# A minibinder against an immunoglobulin V-set domain

A phenylalanine on a loop of the target offers its aromatic ring to side chains from several strands of a 94-residue minibinder. The target is an immunoglobulin V-set domain-containing protein from Cryptodira. All structures and effects on binding described here come from computational prediction, not from laboratory measurement.

Target sequence: TVNLCLLLWLSRKATTAILSFAGCWALTGPEEASGPLGGSLSVQCQYKERYQKYKKYWCRGIFLFSCSIVIQTEGSEEKLAGNRVSIHDNHTQSTFTVTMESLAWNDTDTYWCGIDRPGFDSMINVNVLVFSGKSFNSQTLRPATQKS

Starting binder: DEYRMRRLELDGVEVKLAMMEDEDDGRPRVEIMVRFRDQQVQIVIEGDRVRSSEDGLSDEIRRRLRRIYRDHPDEFADFVGEEERRALDRFLDR

Predicted complex (target, then binder):
């Protein structure tokens, strides 16, 4: 089959049209996730069905070349668990879910959902924020320091 | 935003490639990390501009990267487009 995404990529470089290509992604997921101190959070990343058998992973660090693999699958639907972090690949739904438990302040960082696919890895970043477990009214939250 | 990333090891040189397209204009940002022995250099290509983590590449890294790029074009094809290739060529020739 002709690689439609490559053809449309070349057309965009010619600048004659800009098109949305929702079907060209291999991996999607949230840009951010948060959870309370001492609690848990889950991040669900979705992939195209053709990538079912490839390793999925969760990687920590702002630089994608040097992020540290926290946990990864081996291509099966097994739920794998390490210290406080687990990963589960669901082939029926074409998603994998990373769960981080017993959240600590130092868990706040940039992370990546990744797939070890042929040719090149597909990766998206996910910013994780750990916040106080207590409910605050809006007056107690630290406001953004920048205005529109 | 989805990144492409590939790790290569060719002739004792570790090369990592990443590419992401800017959502607004589609212009790619290409990052190349090169590690050889105890030297590591990161190169960033945005359109026709190229920057490195060092003021300049050592002659050895420059020669090795140029050779790898010439001998293994398919490994770079998903990351380095024509504009970025010309910019990289100019940068490596300095």
């Amino acid at each position: 089959t002709v690689n439609l995404c490559l053809l449309l990529w070349l057309s965009r470089k010619a600048t004659t049209a800009i098109l949305s290509f929702a079907g060209c992604w291999a991996l999607t997921g949230p840009e951010e996730a948060s959870g309370p101190l001492g609690g848990s959070l889950s991040v669900q990343c979705q992939y195209k069905e053709r990538y079912q058998k490839y390793k999925k992973y969760w990687c920590r660090g702002i630089f994608l070349f040097s992020c540290s693999i926290v946990i990864q699958t081996e291509g099966s639907e097994e739920k794998l668990a390490g210290n406080r972090v687990s990963i589960h690949d669901n082939h029926t739904q074409s998603t994998f879910t990373v769960t981080m438990e017993s959240l600590a302040w130092n868990d706040t960082d940039t992370y990546w959902c990744g797939i070890d696919r042929p040719g090149f890895d597909s990766m998206i970043n996910v910013n994780v924020l750990v916040f106080s477990g207590k409910s605050f009214n809006s007056q107690t939250l630290r406001p953004a320091t920048q205005k529109s | 935003d989805e990144y492409r990333m590939r790790r290569l090891e060719l002739d004792g040189v570790e090369v990592k490639l990443a590419m992401m397209e800017d959502e607004d204009d589609g212009r790619p940002r290409v990052e190349i990390m090169v590690r050889f022995r105890d030297q590591q250099v990161q190169i960033v290509i945005e359109g026709d501009r190229v920057r490195s983590s060092e003021d300049g590449l050592s002659d050895e890294i420059r020669r090795r990267l140029r050779r790898i790029y010439r001998d293994h074009p398919d490994e770079f094809a998903d990351f380095v487009g024509e504009e970025e290739r010309r910019a990289l060529d100019r940068f490596l020739d300095r």

The phenylalanine is target F65, contacted by binder M5, K16, A18, E31 and M33. Beside it, the binder's first strand forms backbone hydrogen bonds with target D121 and M123. Each variant introduces changes into the incumbent, the best binder design so far.

## 1. Y3F/R6V/E21I/E23M

The predicted grip of the Y3F/R6V/E21I/E23M variant on the target loosens. In the incumbent, Y3 rests against target L64 and W112, R6 hydrogen-bonds to the backbone of target G119, and E21 forms a salt bridge with target R12, while E23 has no lasting partner. The changes strip polar groups from all four, and losing the salt bridge may contribute. The variant cannot be placed reliably on the target, so its own contacts are unknown. The starting design stays.

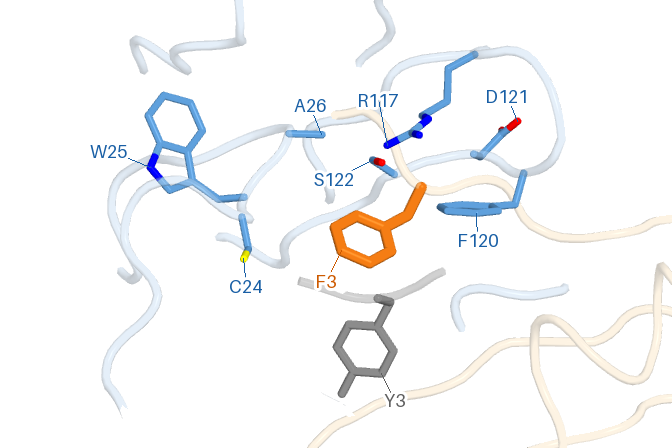
Y3F, overlaid on the incumbent's pose, with the old side chain gray, the new one orange and target residues, including W25, F120 and S122, blue. Each close-up shows one of several predicted models, with close polar atoms joined by dashes; some don't hold up in repeat predictions, and the text doesn't count them.

## 2. M5W/R6S/K16L/D78L

As a variant of the incumbent, M5W/R6S/K16L/D78L is modelled as a much weaker binder and is set aside. Binder M5, on the first strand, lies among target L64, F65, D121 and M123, where a rigid indole may fit less well than flexible methionine. K16L also removes an amine able to hydrogen-bond to the backbone of target F65, while R6S and D78L alter neighbours of target F120. No dependable complex emerges to distinguish these possibilities.

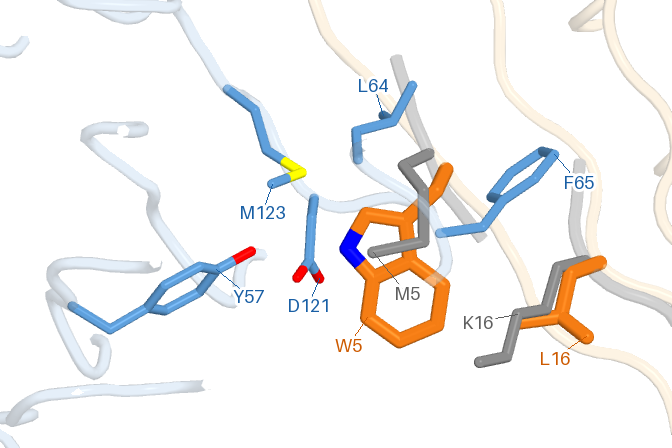
M5W and K16L, overlaid on the incumbent's pose, with target L64, F65, D121 and M123.

## 3. E2W/M5Y

There is reason to expect that E2W/M5Y makes binding weaker. Binder E2, just before the first strand, hydrogen-bonds to target S122 and the backbone of target A26. Tryptophan cannot accept hydrogen bonds as a carboxylate does, and tyrosine again puts a ring in place of binder M5. Either could be costly, though the variant's placement is uncertain. Neither change is kept.

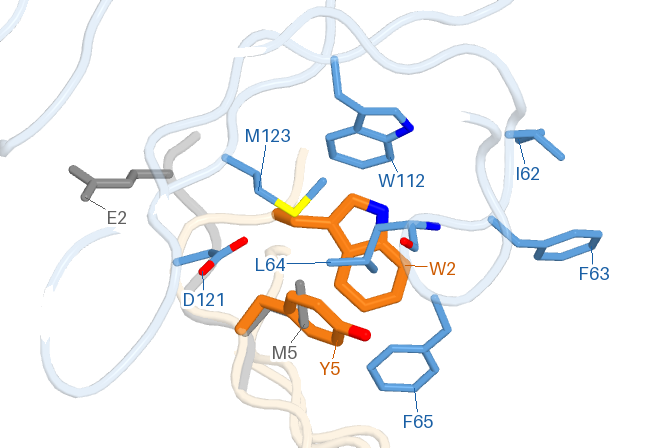
M5Y and E2W, superimposed on the incumbent, with target L64, F65, W112 and M123.

## 4. D1M/M5I/R7T/K16W

The computed grip of D1M/M5I/R7T/K16W loosens greatly, and the incumbent stands. R7T removes the charge that pairs with target D121, M5I introduces branching beside the paired backbone, and K16W adds bulk next to target F65. Binder D1 only grazes target M123 and I124. Lost attraction and crowding are both plausible, but there is no trustworthy bound structure to confirm them.

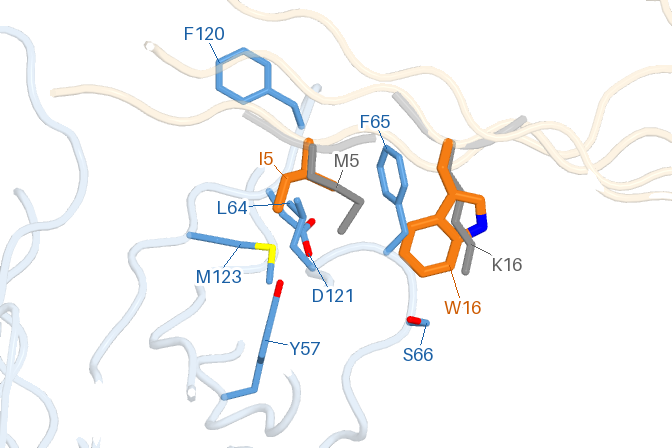
M5I and K16W, superimposed on the incumbent, with target L64, F65, S66 and M123.

## 5. A18L/E23R/D78A

Relative to the incumbent, A18L/E23R/D78A is predicted to be a far weaker binder and is discarded. Binder A18, on the second strand, fits its methyl group against target L64 and F65, perhaps leaving no room for leucine. In the binder's loops, D78A shortens a side chain touching target F120, and E23R reverses a charge with no regular partner. The new contacts remain unresolved.

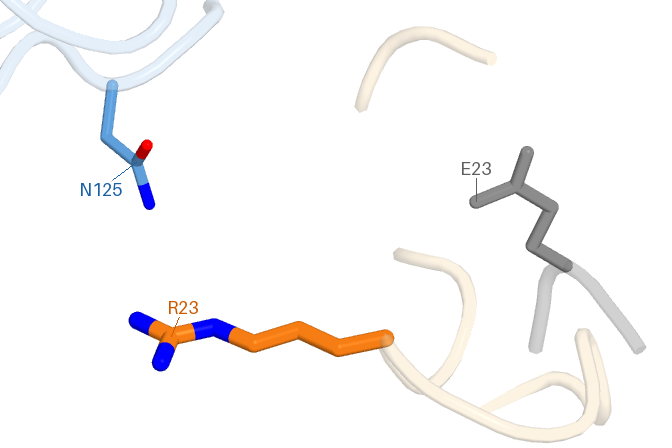
E23R, overlaid on the incumbent's pose, with target N125.

## 6. D1M/L8Y/P28R/E46D

The expectation for D1M/L8Y/P28R/E46D is weaker binding, so the incumbent remains. Binder L8, P28 and E46 occupy strand positions without persistent target contacts, and D1 only skims the surface. The variant has no well-defined placement, and the old contacts do not explain the loss.

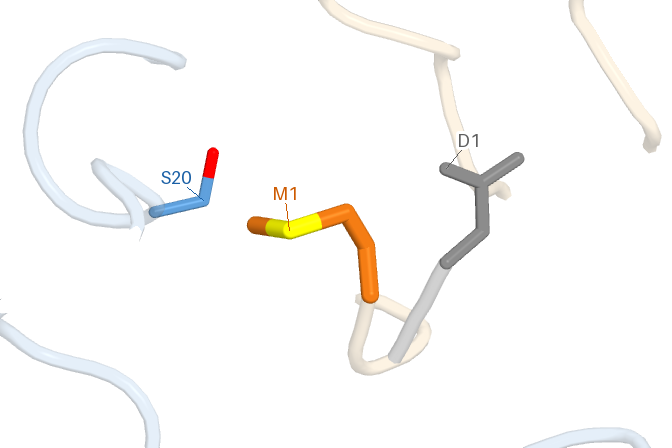
D1M with target S20.

## 7. R7E/L17M/P28R/M33Y

The modelled grip of R7E/L17M/P28R/M33Y loosens sharply, and the set is dropped. R7E turns the salt-bridge partner of target D121 into another acid, making repulsion a reasonable suspect. Binder M33 lies against target F65, however, and binder L17 brushes the same ring. With four simultaneous changes and no reliable complex, none can be blamed alone.

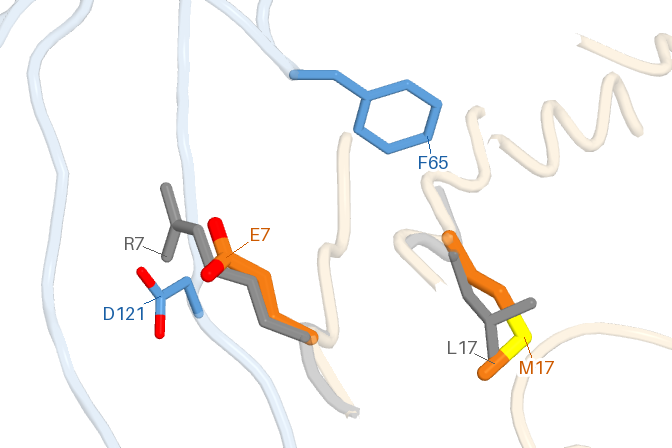
R7E and L17M, overlaid on the incumbent's pose, with target F65 and D121.

## 8. E2Y/K16L/E21K/D22S

As a variant of the incumbent, E2Y/K16L/E21K/D22S is a much weaker binder in the prediction. Several polar interactions are at stake: binder E2 hydrogen-bonds to target A26 and S122, binder K16 to target F65, and binder E21 pairs with target R12, which lysine could repel. Their combined disruption may explain the result, although the new arrangement is unclear. The starting design is retained.

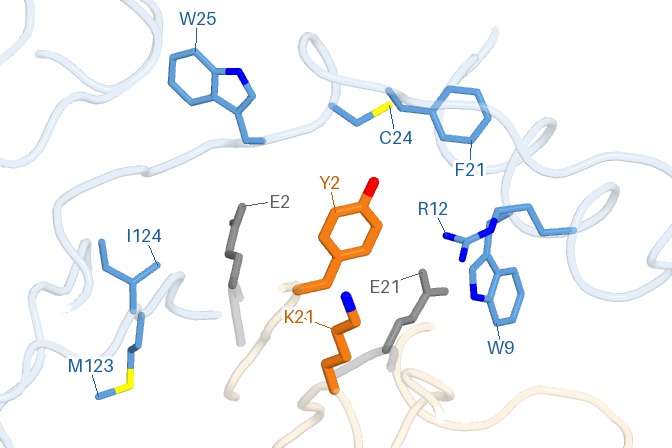
E2Y and E21K, superimposed on the incumbent, with target W9, R12, W25 and I124.

## 9. D1G/Y3W

There is reason to expect that D1G/Y3W makes binding much stronger, and it becomes the incumbent. Like the tyrosine before it, binder W3 lies against target L64 and W112 and shares a backbone hydrogen bond with target M123. The larger indole probably covers this hydrophobic patch more fully. Binder G1 grazes target M123 and I124 just as aspartate did, but removing a charge or freeing the terminus may also help. The gain belongs to the pair.

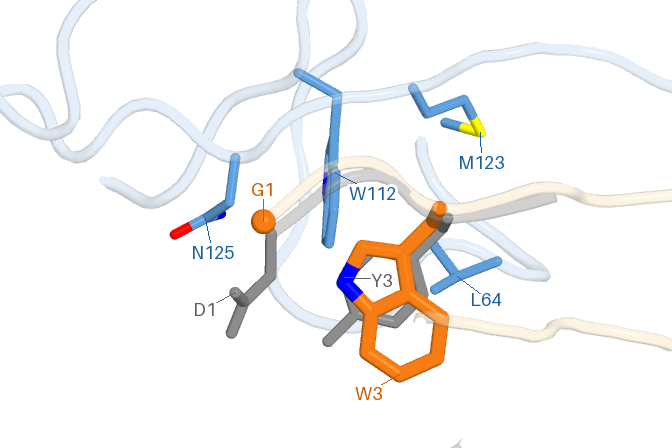
Y3W and D1G with target L64, W112, M123 and N125.

## 10. W3I/L17Y/D78V

The predicted grip of W3I/L17Y/D78V loosens greatly, leaving D1G/Y3W as the incumbent. Isoleucine is hydrophobic but lacks the broad face that binder W3 presents to target L64 and W112, so shape may matter here. L17Y and D78V also alter side chains near target F65 and F120, respectively, and the variant finds no convincing bound position.

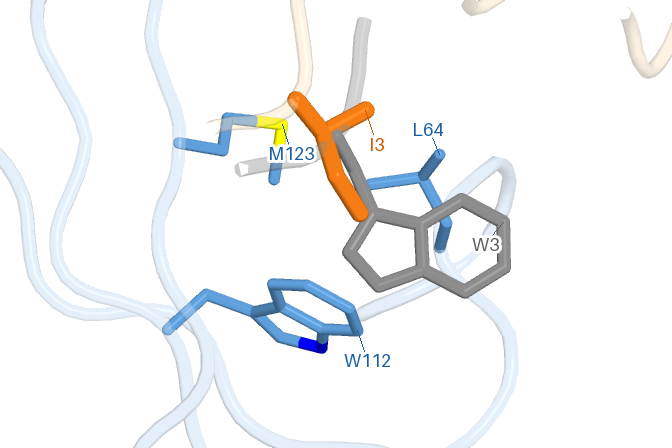
W3I with target L64, W112 and M123.

## 11. D24E/M33Y/E46R/V80L

Compared with the incumbent, D24E/M33Y/E46R/V80L is computed to be a stronger binder, and all four changes carry forward. On the binder's third strand, M33 touched target F65, whereas Y33 reaches both F63 and F65 of the target, suggesting a useful aromatic cluster. Binder L80 gains a glancing contact with target W9, while binder E24 and R46 have no consistent partners.

The gain comes even though binder K16 loses its hydrogen bond to target F65. M33Y also appeared in variant 7, which shows how little a group's outcome says about each member.

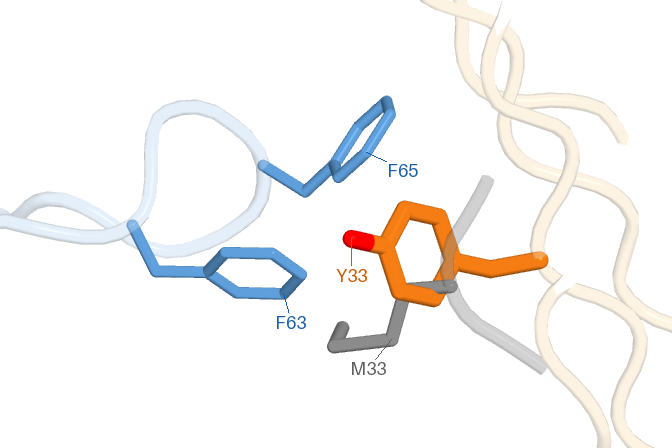
M33Y with target F63 and F65.

## 12. R4H/R85K

R4H/R85K is expected to make binding much weaker and is not adopted. Binder R4, on the first strand, lies against target F120. Arginine's long chain and flat, charged tip suit an aromatic neighbour, while histidine is shorter and mostly neutral. R85K is a conservative change at a helix position that only brushes target L10. R4H is therefore the likelier cause, though no secure placement supports that inference.

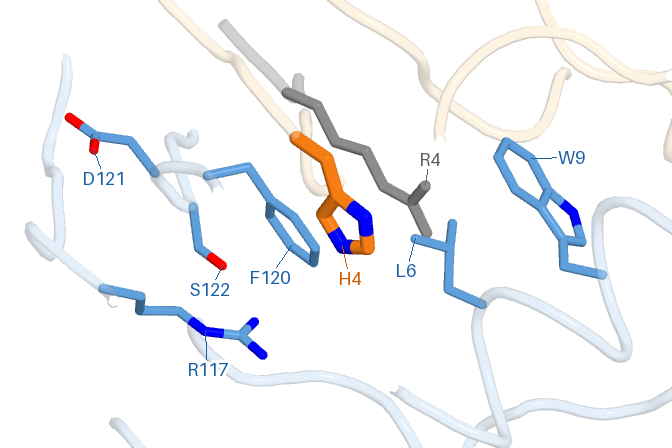
R4H with target residues including R117, F120, D121 and S122.

## 13. E2Y/R6H/P28F/E82Q

In the model, the grip of E2Y/R6H/P28F/E82Q loosens severely, and the incumbent holds. Binder E2 again loses its carboxylate, and R6H may disturb the hydrogen bond to target G119. Binder P28 touches target W9 in this incumbent, while binder E82 scarcely reaches target R12. The new contacts are indeterminate, but the result agrees with earlier losses involving binder positions 2 and 6.

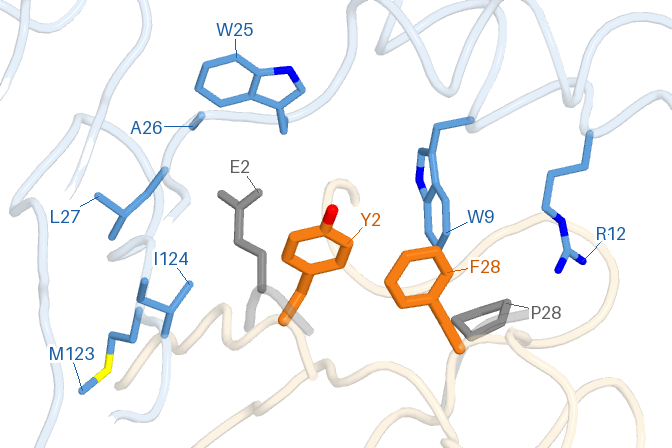
E2Y and P28F, overlaid on the incumbent's pose, with target W9, R12, A26 and I124.

## 14. P28R/F36V/Q40T

As a variant of the incumbent, P28R/F36V/Q40T is predicted to be a stronger binder and takes its place. Binder R28 gives up proline's contact with target W9, and binder positions 36 and 40, on the third and fourth strands, make no sustained target contact before or after. The contacts do not account for the gain, which might arise within the binder's own sheet. P28R also occurred in losing variants 6 and 7, so its individual value is unknown.

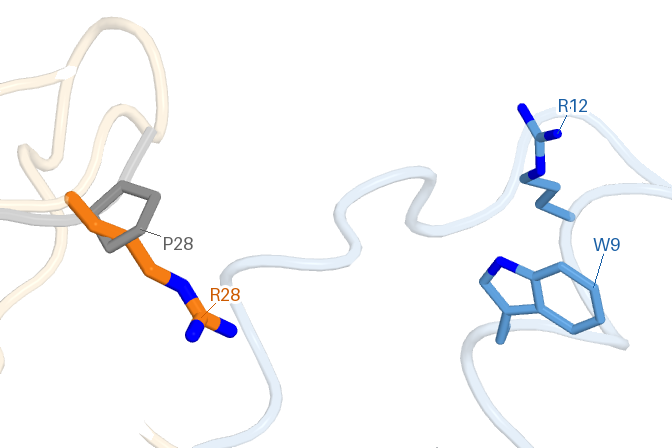
P28R with target W9 and R12.

## 15. E2G/W3A

There is reason to expect that E2G/W3A makes binding far weaker, and the incumbent is unchanged. Glycine removes the side chain that meets target A26, S122 and I124, while alanine leaves only a methyl group for target L64 and W112. No credible complex forms, suggesting that backbone pairing needs support from one or both of the original side chains.

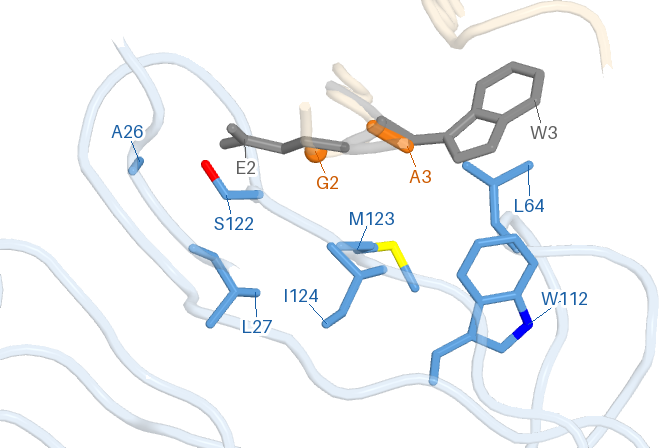
E2G and W3A, superimposed on the incumbent, with target A26, L64, W112, S122 and I124.

## What the target asks of a binder

The best design overall is variant 14, with much stronger predicted binding than the start and a confidently modelled interface. It carries D1G/Y3W/D24E/P28R/M33Y/F36V/Q40T/E46R/V80L.

Final binder: GEWRMRRLELDGVEVKLAMMEDEEDGRRRVEIYVRVRDQTVQIVIRGDRVRSSEDGLSDEIRRRLRRIYRDHPDEFADFLGEEERRALDRFLDR

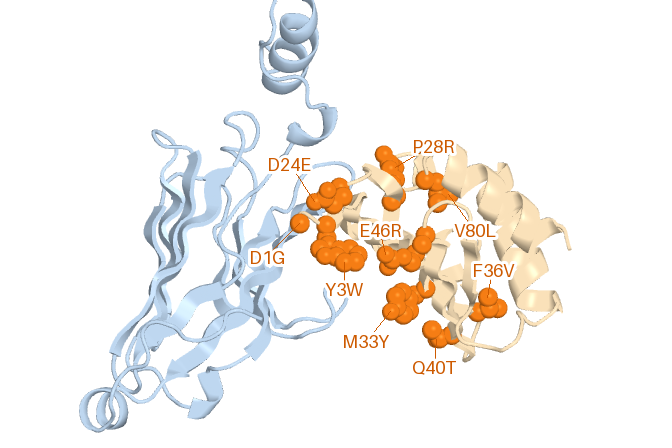
The final complex, with the target pale blue, the binder pale orange and side chains that differ from the start as orange spheres.

The predictions favor a binder strand paired with target M123 and D121 through positions 3 and 5. Along it, they favor a broad tryptophan at 3 against target L64 and W112, and a flexible methionine at 5 beside target L64 and F65. Target F65 is further enclosed by the binder's small A18, long K16 and aromatic Y33, whose contact with target F63 does not persist in the final design.

Around this core, the models prefer a glutamate at binder position 2 for target A26 and S122, and arginines at 4, 6 and 7. Binder R4 and R6 join D78 and F79 around target F120. Binder R6 also hydrogen-bonds to target G119, while R7, initially paired with target D121, ends up bonded to the backbone of target F65. Binder E23 finishes near the like charge of target E31, a possible remaining liability.

Because every change came with others, the cautions are inferences. The predictions disfavor variants that shrink binder position 3, put rings or branching at 5, enlarge 18, or replace the charged side chains at 2, 4, 6, 7, 16, 21 and 78.